Changing a nanobody against an Rv2179c-like exoribonuclease domain

The target was a 3'-5' exoribonuclease Rv2179c-like domain-containing protein from Hyphomicrobiales.

Target sequence: MRDLMIDIETLGSRPGSVILSIGAVTFDAETGQLGDEFYSAIDPETAVSIGLTTDVATMMWWMKQSEDARRAAFCGERHLAPVLIEFAEFVRSADASRVWAKPPSFDLVLLEAAFRACILPVPWHFRTHRDCRTIFDLTNTKQPDVGTAHNALDDAKGQALGVIAAYSTLGGNLPPQEQPNDGTRRTFVIPDGQYAVLDEDGRATGEVRPLPTPQEPSGGAT

Starting nanobody, numbered sequentially along the chain: QVQLVESGGGSVQAGGSLRLSCAASGSTISDYTLAWFRQAPGKGREGVAVISRSTKYADAVKGRFTISQDNAKNTLYLQMNSLKPEDTAMYYCAARRSDRGYIIGLNEKLYDYWGQGTQVTVSS

Folding the sequences together gives this model.
């Protein structure tokens, strides 16, 4: 599988916040297959004991969530460091070229701070980061609901299905690299042989089209 | 250290059924995520089914194969129905410790312990 989706649940929004759970799924954005899954909840006291922090706004937000979501998030009994070691092993075994989150500046950055707090190496290279929010906005993709909202694994699976849908939209909506001359239309080519449609003022319409000679787009590994 | 021994392989005509067993010793299988893998001649080893808190199947075997375990007998099973010539392979039992978390996957790199395998041959 070329892609890895990661989602976390936390007691704060900043690097150094307590991680409550980690969910991850391997997938292939081009073939539409979901793969291997990881889930672990973490005892929040073990994260606090090494200096990770909580915030009140986030705790109050959890009070408003469903009982099922709270039970899954707060019943963790595992120590943070062993969970991070096992998660790093899962990430390395996936050998994904793209590591996705919604967004990486939250999930991946907070995880990197947790790895550093445990004196553990981060298991991915920063160049592998991919942003679900950017691709969903570009393709006007609505992420499907999966299982329990705010469950880290269910949310990761929903995000991966969203990215698969976004890739299908891009593959179906861009012309071939070599575009027939149609006169006045303004376009720009996205690296995977797709183009964004512009209005007469040169603004992106949010529509992406295949090149005029439709073909299945090649994989867009980075 | 868990030790795994497969049995129940053999030859069968297409459309037939077999049940594979994997006897575990040295540890309790309830402490492990358990899987079946297979390797056809000249091919890479591929995941067939995994059992943990839930089950996962390769697309090629969905609806035909059933993974199960009996913790009292310390044994993993693979019920294989509607067998096809493409199912001809050496079948391996695999295990990974699950007391550290929840993993469901068909990637062979996730598994630390392996049996020697049992041959399944499906003739046309």
């Amino acid at each position: 599988m070329r892609d890895l989706m990661i989602d976390i649940e936390t007691l704060g929004s900043r690097p150094g916040s307590v991680i409550l759970s980690i969910g991850a799924v391997t997938f292939d954005a081009e073939t539409g297959q979901l793969g291997d899954e990881f889930y672990s909840a973490i005892d929040p006291e073990t994260a606090v004991s090494i200096g990770l922090t909580t915030d009140v706004a986030t705790m109050m937000w959890w009070m408003k969530q469903s009982e099922d979501a709270r039970r899954a998030a707060f019943c963790g009994e595992r120590h943070l460091a062993p969970v991070l070691i096992e998660f790093a092993e899962f990430v390395r075994s996936a050998d994904a070229s793209r590591v996705w989150a919604k967004p990486p500046s939250f999930d991946l950055v907070l995880l990197e701070a947790a790895f550093r707090a445990c004196i553990l190496p981060v298991p991915w290279h920063f160049r592998t980061h991919r942003d679900c929010r950017t691709i969903f906005d570009l393709t006007n993709t609505k992420q499907p609901d999966v299982g329990t909202a705010h469950n880290a694994l269910d949310d990761a699976k929903g995000q991966a299905l969203g990215v698969i849908a976004a890739y299908s939209t891009l593959g179906g909506n861009l012309p071939p690299q070599e575009q027939p001359n149609d006169g006045t239309r303004r376009t720009f080519v996205i690296p995977d042989g797709q183009y964004a449609v512009l209005d007469e003022d040169g603004r992106a319409t949010g529509e992406v089209r295949p090149l005029p000679t439709p073909q299945e787009p090649s994989g867009g590994a980075t | 250290q868990v030790q795994l021994v497969e049995s129940g392989g053999g030859s069968v005509q297409a459309g037939g059924s077999l049940r594979l067993s994997c006897a575990a010793s040295g540890s309790t299988i309830s402490d492990y995520t358990l899987a079946w893998f297979r390797q056809a001649p000249g091919k890479g080893r591929e995941g067939v089914a995994v059992i943990s808190r839930s089950t996962k199947y390769a697309d090629a075997v969905k609806g035909r194969f059933t993974i199960s375990q009996d913790n009292a007998k310390n044994t993993l099973y693979l019920q294989m129905n509607s067998l096809k010539p493409e199912d001809t392979a050496m079948y391996y039992c695999a295990a990974r410790r699950s007391d550290r978390g929840y993993i469901i996957g068909l990637n062979e790199k996730l598994y630390d312990y392996w049996g020697q395998g049992t041959q399944v041959t499906v003739s046309s």

All structures and outcomes here were predicted by computation, and none was measured in the lab.

The first variant combined I103F and N107D in the nanobody's CDR3 loop. Ile103 had rested against target Phe38, Glu86 and Phe90, while Asn107 had hydrogen bonded to the backbone of target Ser93 and, through its own backbone, to target Asp36. The pair was predicted to be very harmful, and the nanobody could not be placed reliably. An aspartate may have been repelled by Asp36, or the rigid phenyl ring may have fitted badly.

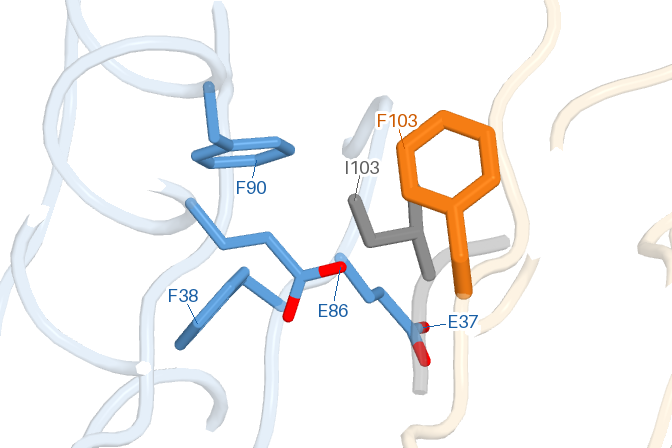
I103F overlaid on the starting pose near target Glu37, Phe38, Glu86 and Phe90, with the old side chain gray, the new one orange and target residues blue. Here and below, any dashes link polar atoms that lie close in one sampled model; the text follows the consensus of the predictions, so the two can differ.

L106P changed a CDR3 leucine whose backbone had hydrogen bonded to target Asp36. This was a far poorer predicted binder than the starting design, with no dependable binding geometry. Proline lacks an amide hydrogen and restricts the backbone, so it probably broke that bond or bent the loop.

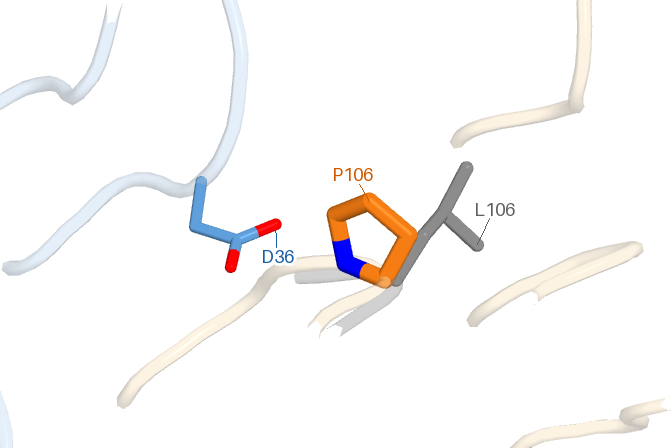
L106P overlaid on the starting pose beside target Asp36.

R100A and L110Y came next, both in CDR3. Arg100 had leaned on target Arg78, and Leu110 on target Asp36, Phe90 and Ser93. The variant was predicted to bind more tightly and became the running best. Ala100 still touched Arg78 and added a backbone hydrogen bond to target Ser40, while Tyr110 lay against Asp36 and Phe90 and hydrogen bonded to Asp36. Relief of repulsion between the arginines and the tyrosine's new bond were both plausible reasons.

Nearby contacts shifted too. Binder Arg96 swapped its salt bridge from target Glu89 to Glu86, and binder Ile104 settled against target Glu37. Binder Ile103 lost touch with Glu86, and binder Asn107 lost its bond to Ser93.

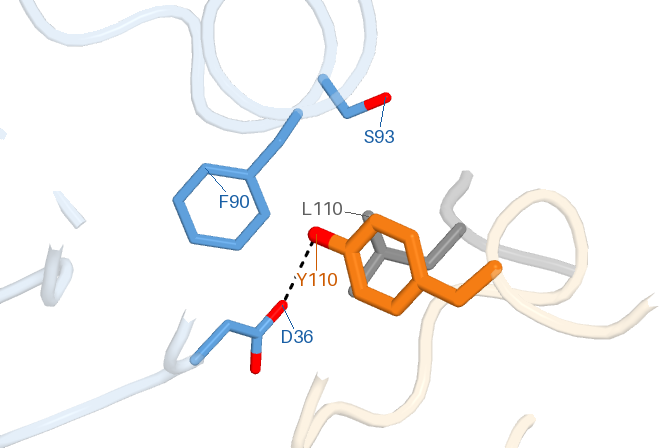
L110Y with target Asp36, Phe90 and Ser93.

On that new background, R96W and G101L replaced the arginine paired with target Glu86 and a CDR3 glycine that had just grazed target Tyr39 and Ser40. Together they were predicted to be very harmful, and no trustworthy complex emerged. Tryptophan could not keep the salt bridge, and leucine may have crowded a spot that needed glycine's small size or flexibility.

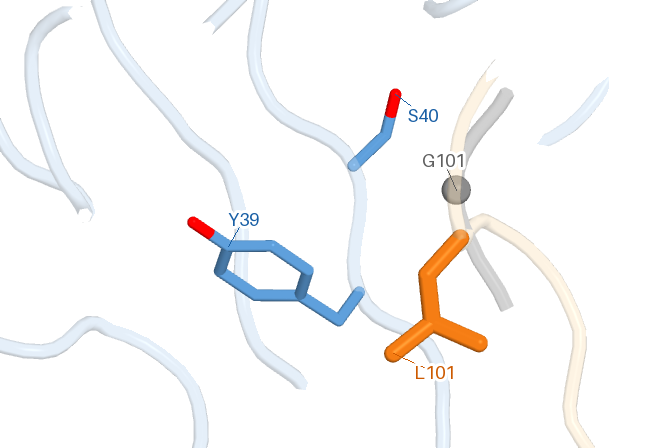
G101L beside target Tyr39 and Ser40.

Y110H altered the tyrosine that had bonded to target Asp36 and covered target Phe90. The variant was predicted to bind much more weakly than the running best, and its position on the target was uncertain. The smaller, more polar histidine was probably a poor partner for Phe90.

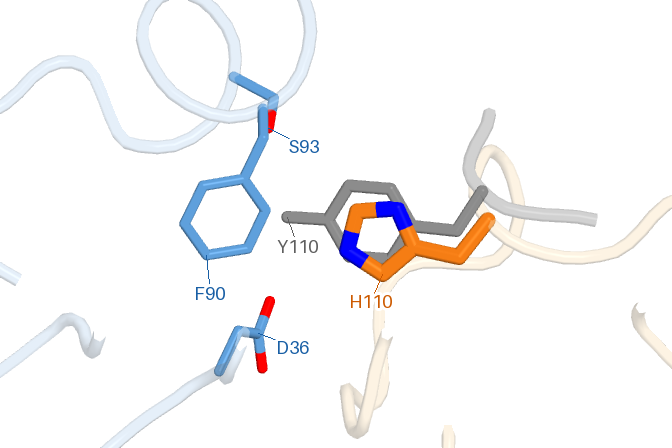
Y110H with target Asp36, Phe90 and Ser93.

I103L moved a branch in the side chain lying against Phe38, on a target strand, and Phe90, on a target helix. The result was a poorer predicted binder. Leu103 reached Phe90 but no longer Phe38, suggesting that shape mattered here as well as hydrophobicity.

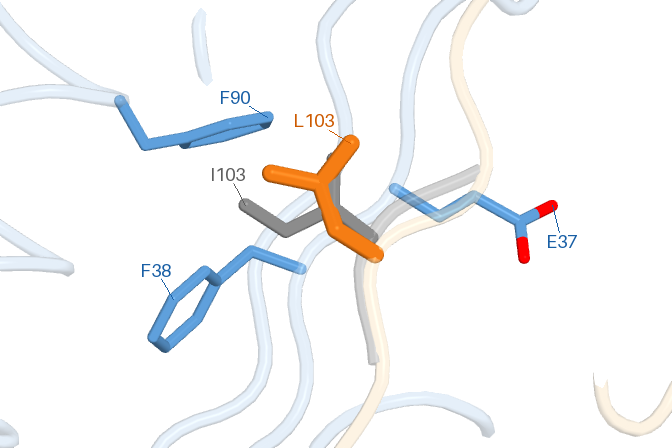
I103L with target Glu37, Phe38 and Phe90.

Another variant combined A100R, I104F and Y110F. Ala100 had contacted target Ser40 and Arg78, Ile104 had lain against target Glu37 and bonded to it backbone to backbone, and Tyr110 had met target Asp36 and Phe90. The set was predicted to be harmless but no help, so the running best stayed. Arg100 made a backbone hydrogen bond to Arg78 instead of Ser40, Phe104 preserved the Glu37 contacts, and Phe110 kept its packing without the hydrogen bond. Binder Lys56, in CDR2, gained contact with target Gly35, and binder Tyr102 bonded to Glu37. Gains and losses may have cancelled.

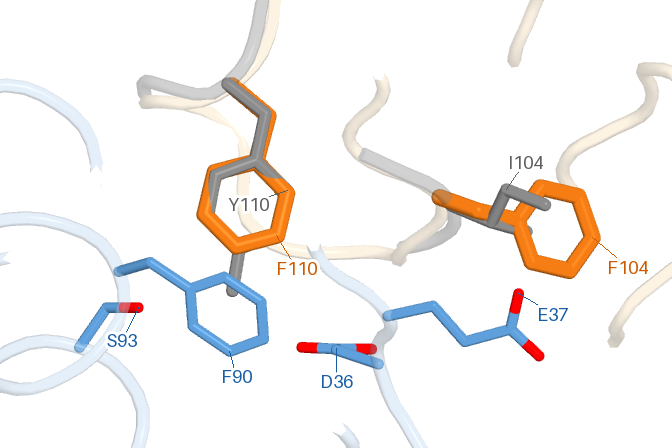
Y110F and I104F with target Asp36, Glu37, Phe90 and Ser93.

I104T and L106K changed the isoleucine paired with target Glu37 and a leucine that by then only brushed target Asp36. This made a far poorer predicted binder that could not be docked with confidence. Although lysine might seem suited to such acidic neighbors, losing two hydrophobic side chains may have unsettled the loop.

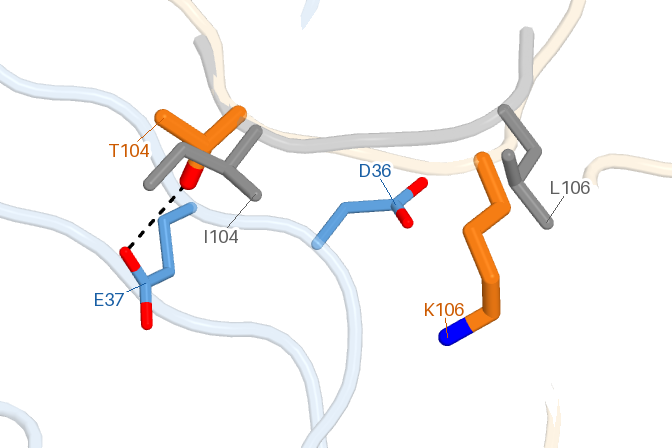
I104T and L106K beside target Asp36 and Glu37.

L106I was a single change to that same leucine at the edge of target Asp36. It was predicted to be harmful. Ile106 made similarly faint contact with Asp36, so the contacts did not explain the result.

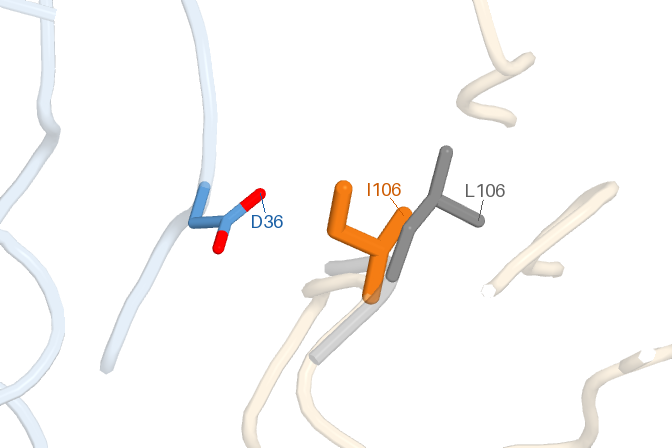
L106I beside target Asp36.

G101F was then paired with Y110F. The glycine had skimmed target Tyr39 and Ser40, and the tyrosine had engaged target Asp36 and Phe90. The nanobody was predicted to bind far more weakly, with no reliable placement. Since Y110F had been tolerated in another combination, suspicion fell on bulk at position 101, though that change was never tried alone.

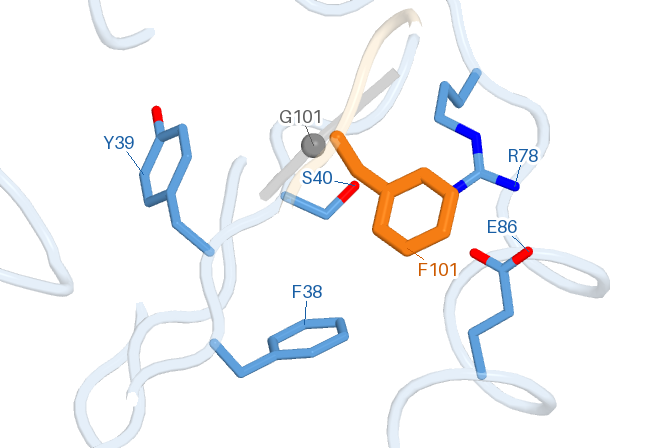
G101F among target Phe38, Tyr39, Ser40, Arg78 and Glu86.

I103S with Y110F changed two residues that shared target Phe90, with Ile103 also touching target Phe38 and Tyr110 bonding to target Asp36. A much poorer predicted binder resulted, and its interface was unresolved. Serine was probably too small and polar to cover the target's two phenylalanines.

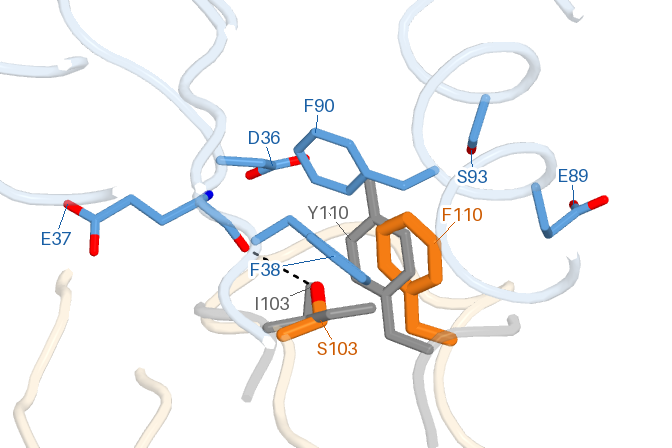
Y110F and I103S with target Asp36, Glu37, Phe38, Glu89, Phe90 and Ser93.

K56T, I103L and L106F were tried together. Lys56 had lightly touched target Gly35 and Asp36, Ile103 had sat on target Phe38 and Phe90, and Leu106 had grazed Asp36. The combination was predicted to be very harmful and gave no convincing complex. I103L alone had cost less, so one or both of the other changes likely added to the damage.

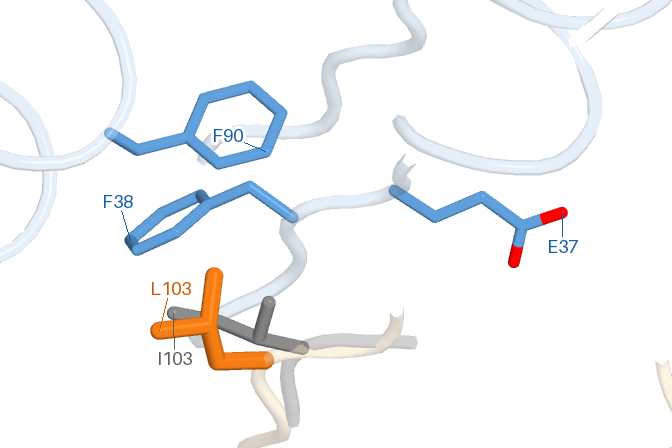
I103L near target Glu37, Phe38 and Phe90.

I104F was then made alone, at the isoleucine that ran alongside target Glu37. It gave a better predicted binder and was carried forward. Phe104 retained the backbone bond and packing with Glu37. Binder Lys56 again met target Gly35 and binder Tyr102 bonded to Glu37, while binder Ala100 stopped resting on target Arg78. The ring may have seated the loop better along the target strand, a benefit apparently offset earlier by A100R, Y110F or both.

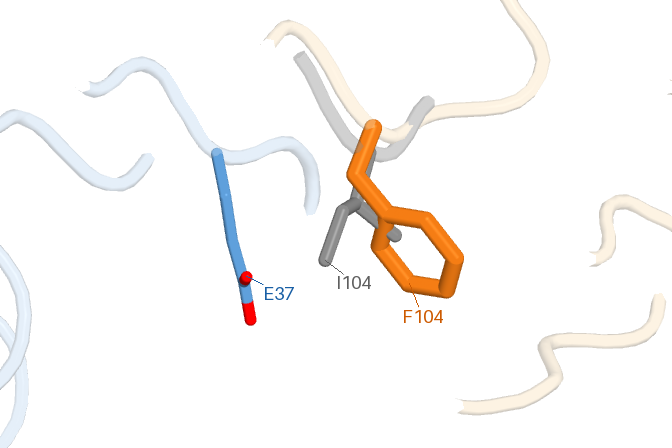
I104F beside target Glu37.

From this running best came I103Y, F104L and Y110F. Ile103 had touched target Phe38 and Phe90, Phe104 had paired with target Glu37, and Tyr110 had contacted target Asp36 and Phe90. The variant was predicted to bind much more tightly, and all three changes were kept. Tyr103 rested on Phe90, Leu104 held the Glu37 contacts, and Phe110 left Asp36 to nestle among target Phe38, Glu86, Glu89 and Phe90. Binder Tyr102 added packing against Glu37 and binder Asn107 bonded to Glu89, although binder Arg96 came near the like charge of target Arg78.

Phe110 had not shifted this way alongside Ile103, so positions 103 and 110 may have repacked cooperatively. No single change could be given the credit.

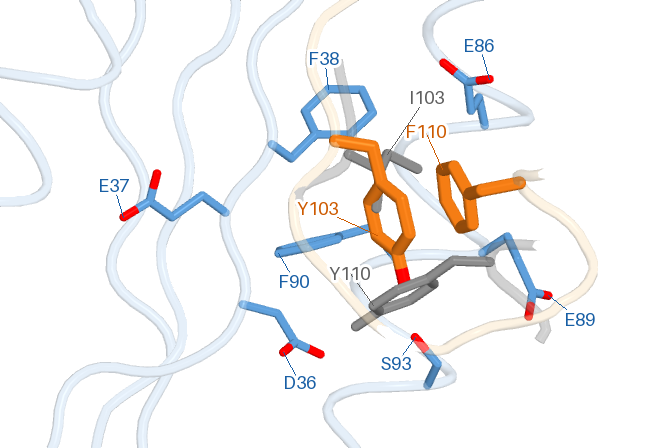
Y110F and I103Y with target Asp36, Glu37, Phe38, Glu86, Glu89, Phe90 and Ser93.

Y103K and F110K replaced both rings on target Phe90, of which Phe110 had also touched target Phe38, Glu86 and Glu89. These changes were predicted to be very harmful, leaving no credible binding mode. Any attraction to the glutamates probably could not repay the loss of hydrophobic packing.

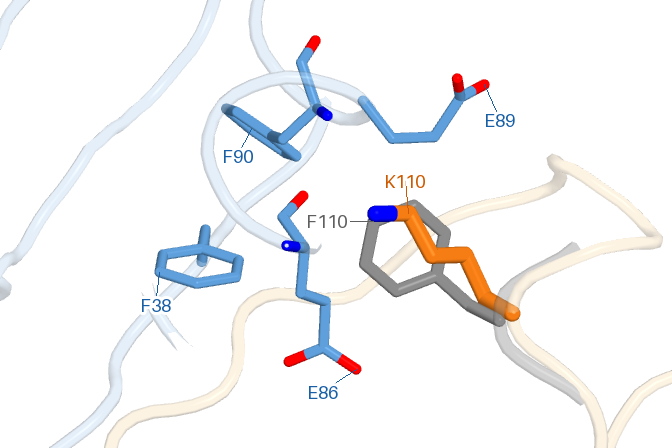
F110K overlaid on the earlier pose with target Phe38, Glu86, Glu89 and Phe90.

The best design overall carried R100A, I103Y, I104L and L110F relative to the start, and was a far better predicted binder than that design.

Its sequence: QVQLVESGGGSVQAGGSLRLSCAASGSTISDYTLAWFRQAPGKGREGVAVISRSTKYADAVKGRFTISQDNAKNTLYLQMNSLKPEDTAMYYCAARRSDAGYYLGLNEKFYDYWGQGTQVTVSS

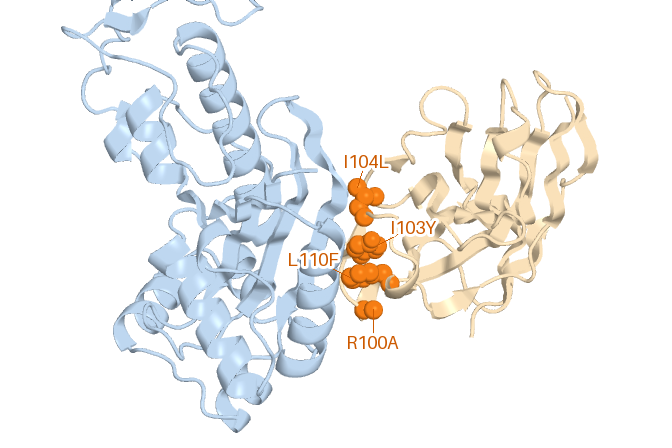
The whole final complex, with the target pale blue, the binder pale orange and side chains that differ from the start as orange spheres.

Against this target, the predictions favored a CDR3 that paired with a strand while covering the hydrophobic patch beside it. Binder Tyr102 and Leu104 supplied backbone bonds to target Tyr39 and Glu37, and Tyr102 also lay against target Leu153. Position 104 suited a sizeable hydrophobic side chain. The patch at target Phe38 and Phe90 was best served by tyrosine at 103 together with phenylalanine at 110. Around it, binder Arg96 formed a salt bridge with target Glu86, binder Lys109 and Asn107 made polar contacts with target Glu89, and a small alanine sufficed at 100.

The predictions disfavored lysines on the hydrophobic patch, histidine at 110 and every tested replacement of binder Leu106. Variants with bulk at 101, serine at 103 or aspartate at 107 also fared badly, although each carried a second change that may have shared the blame.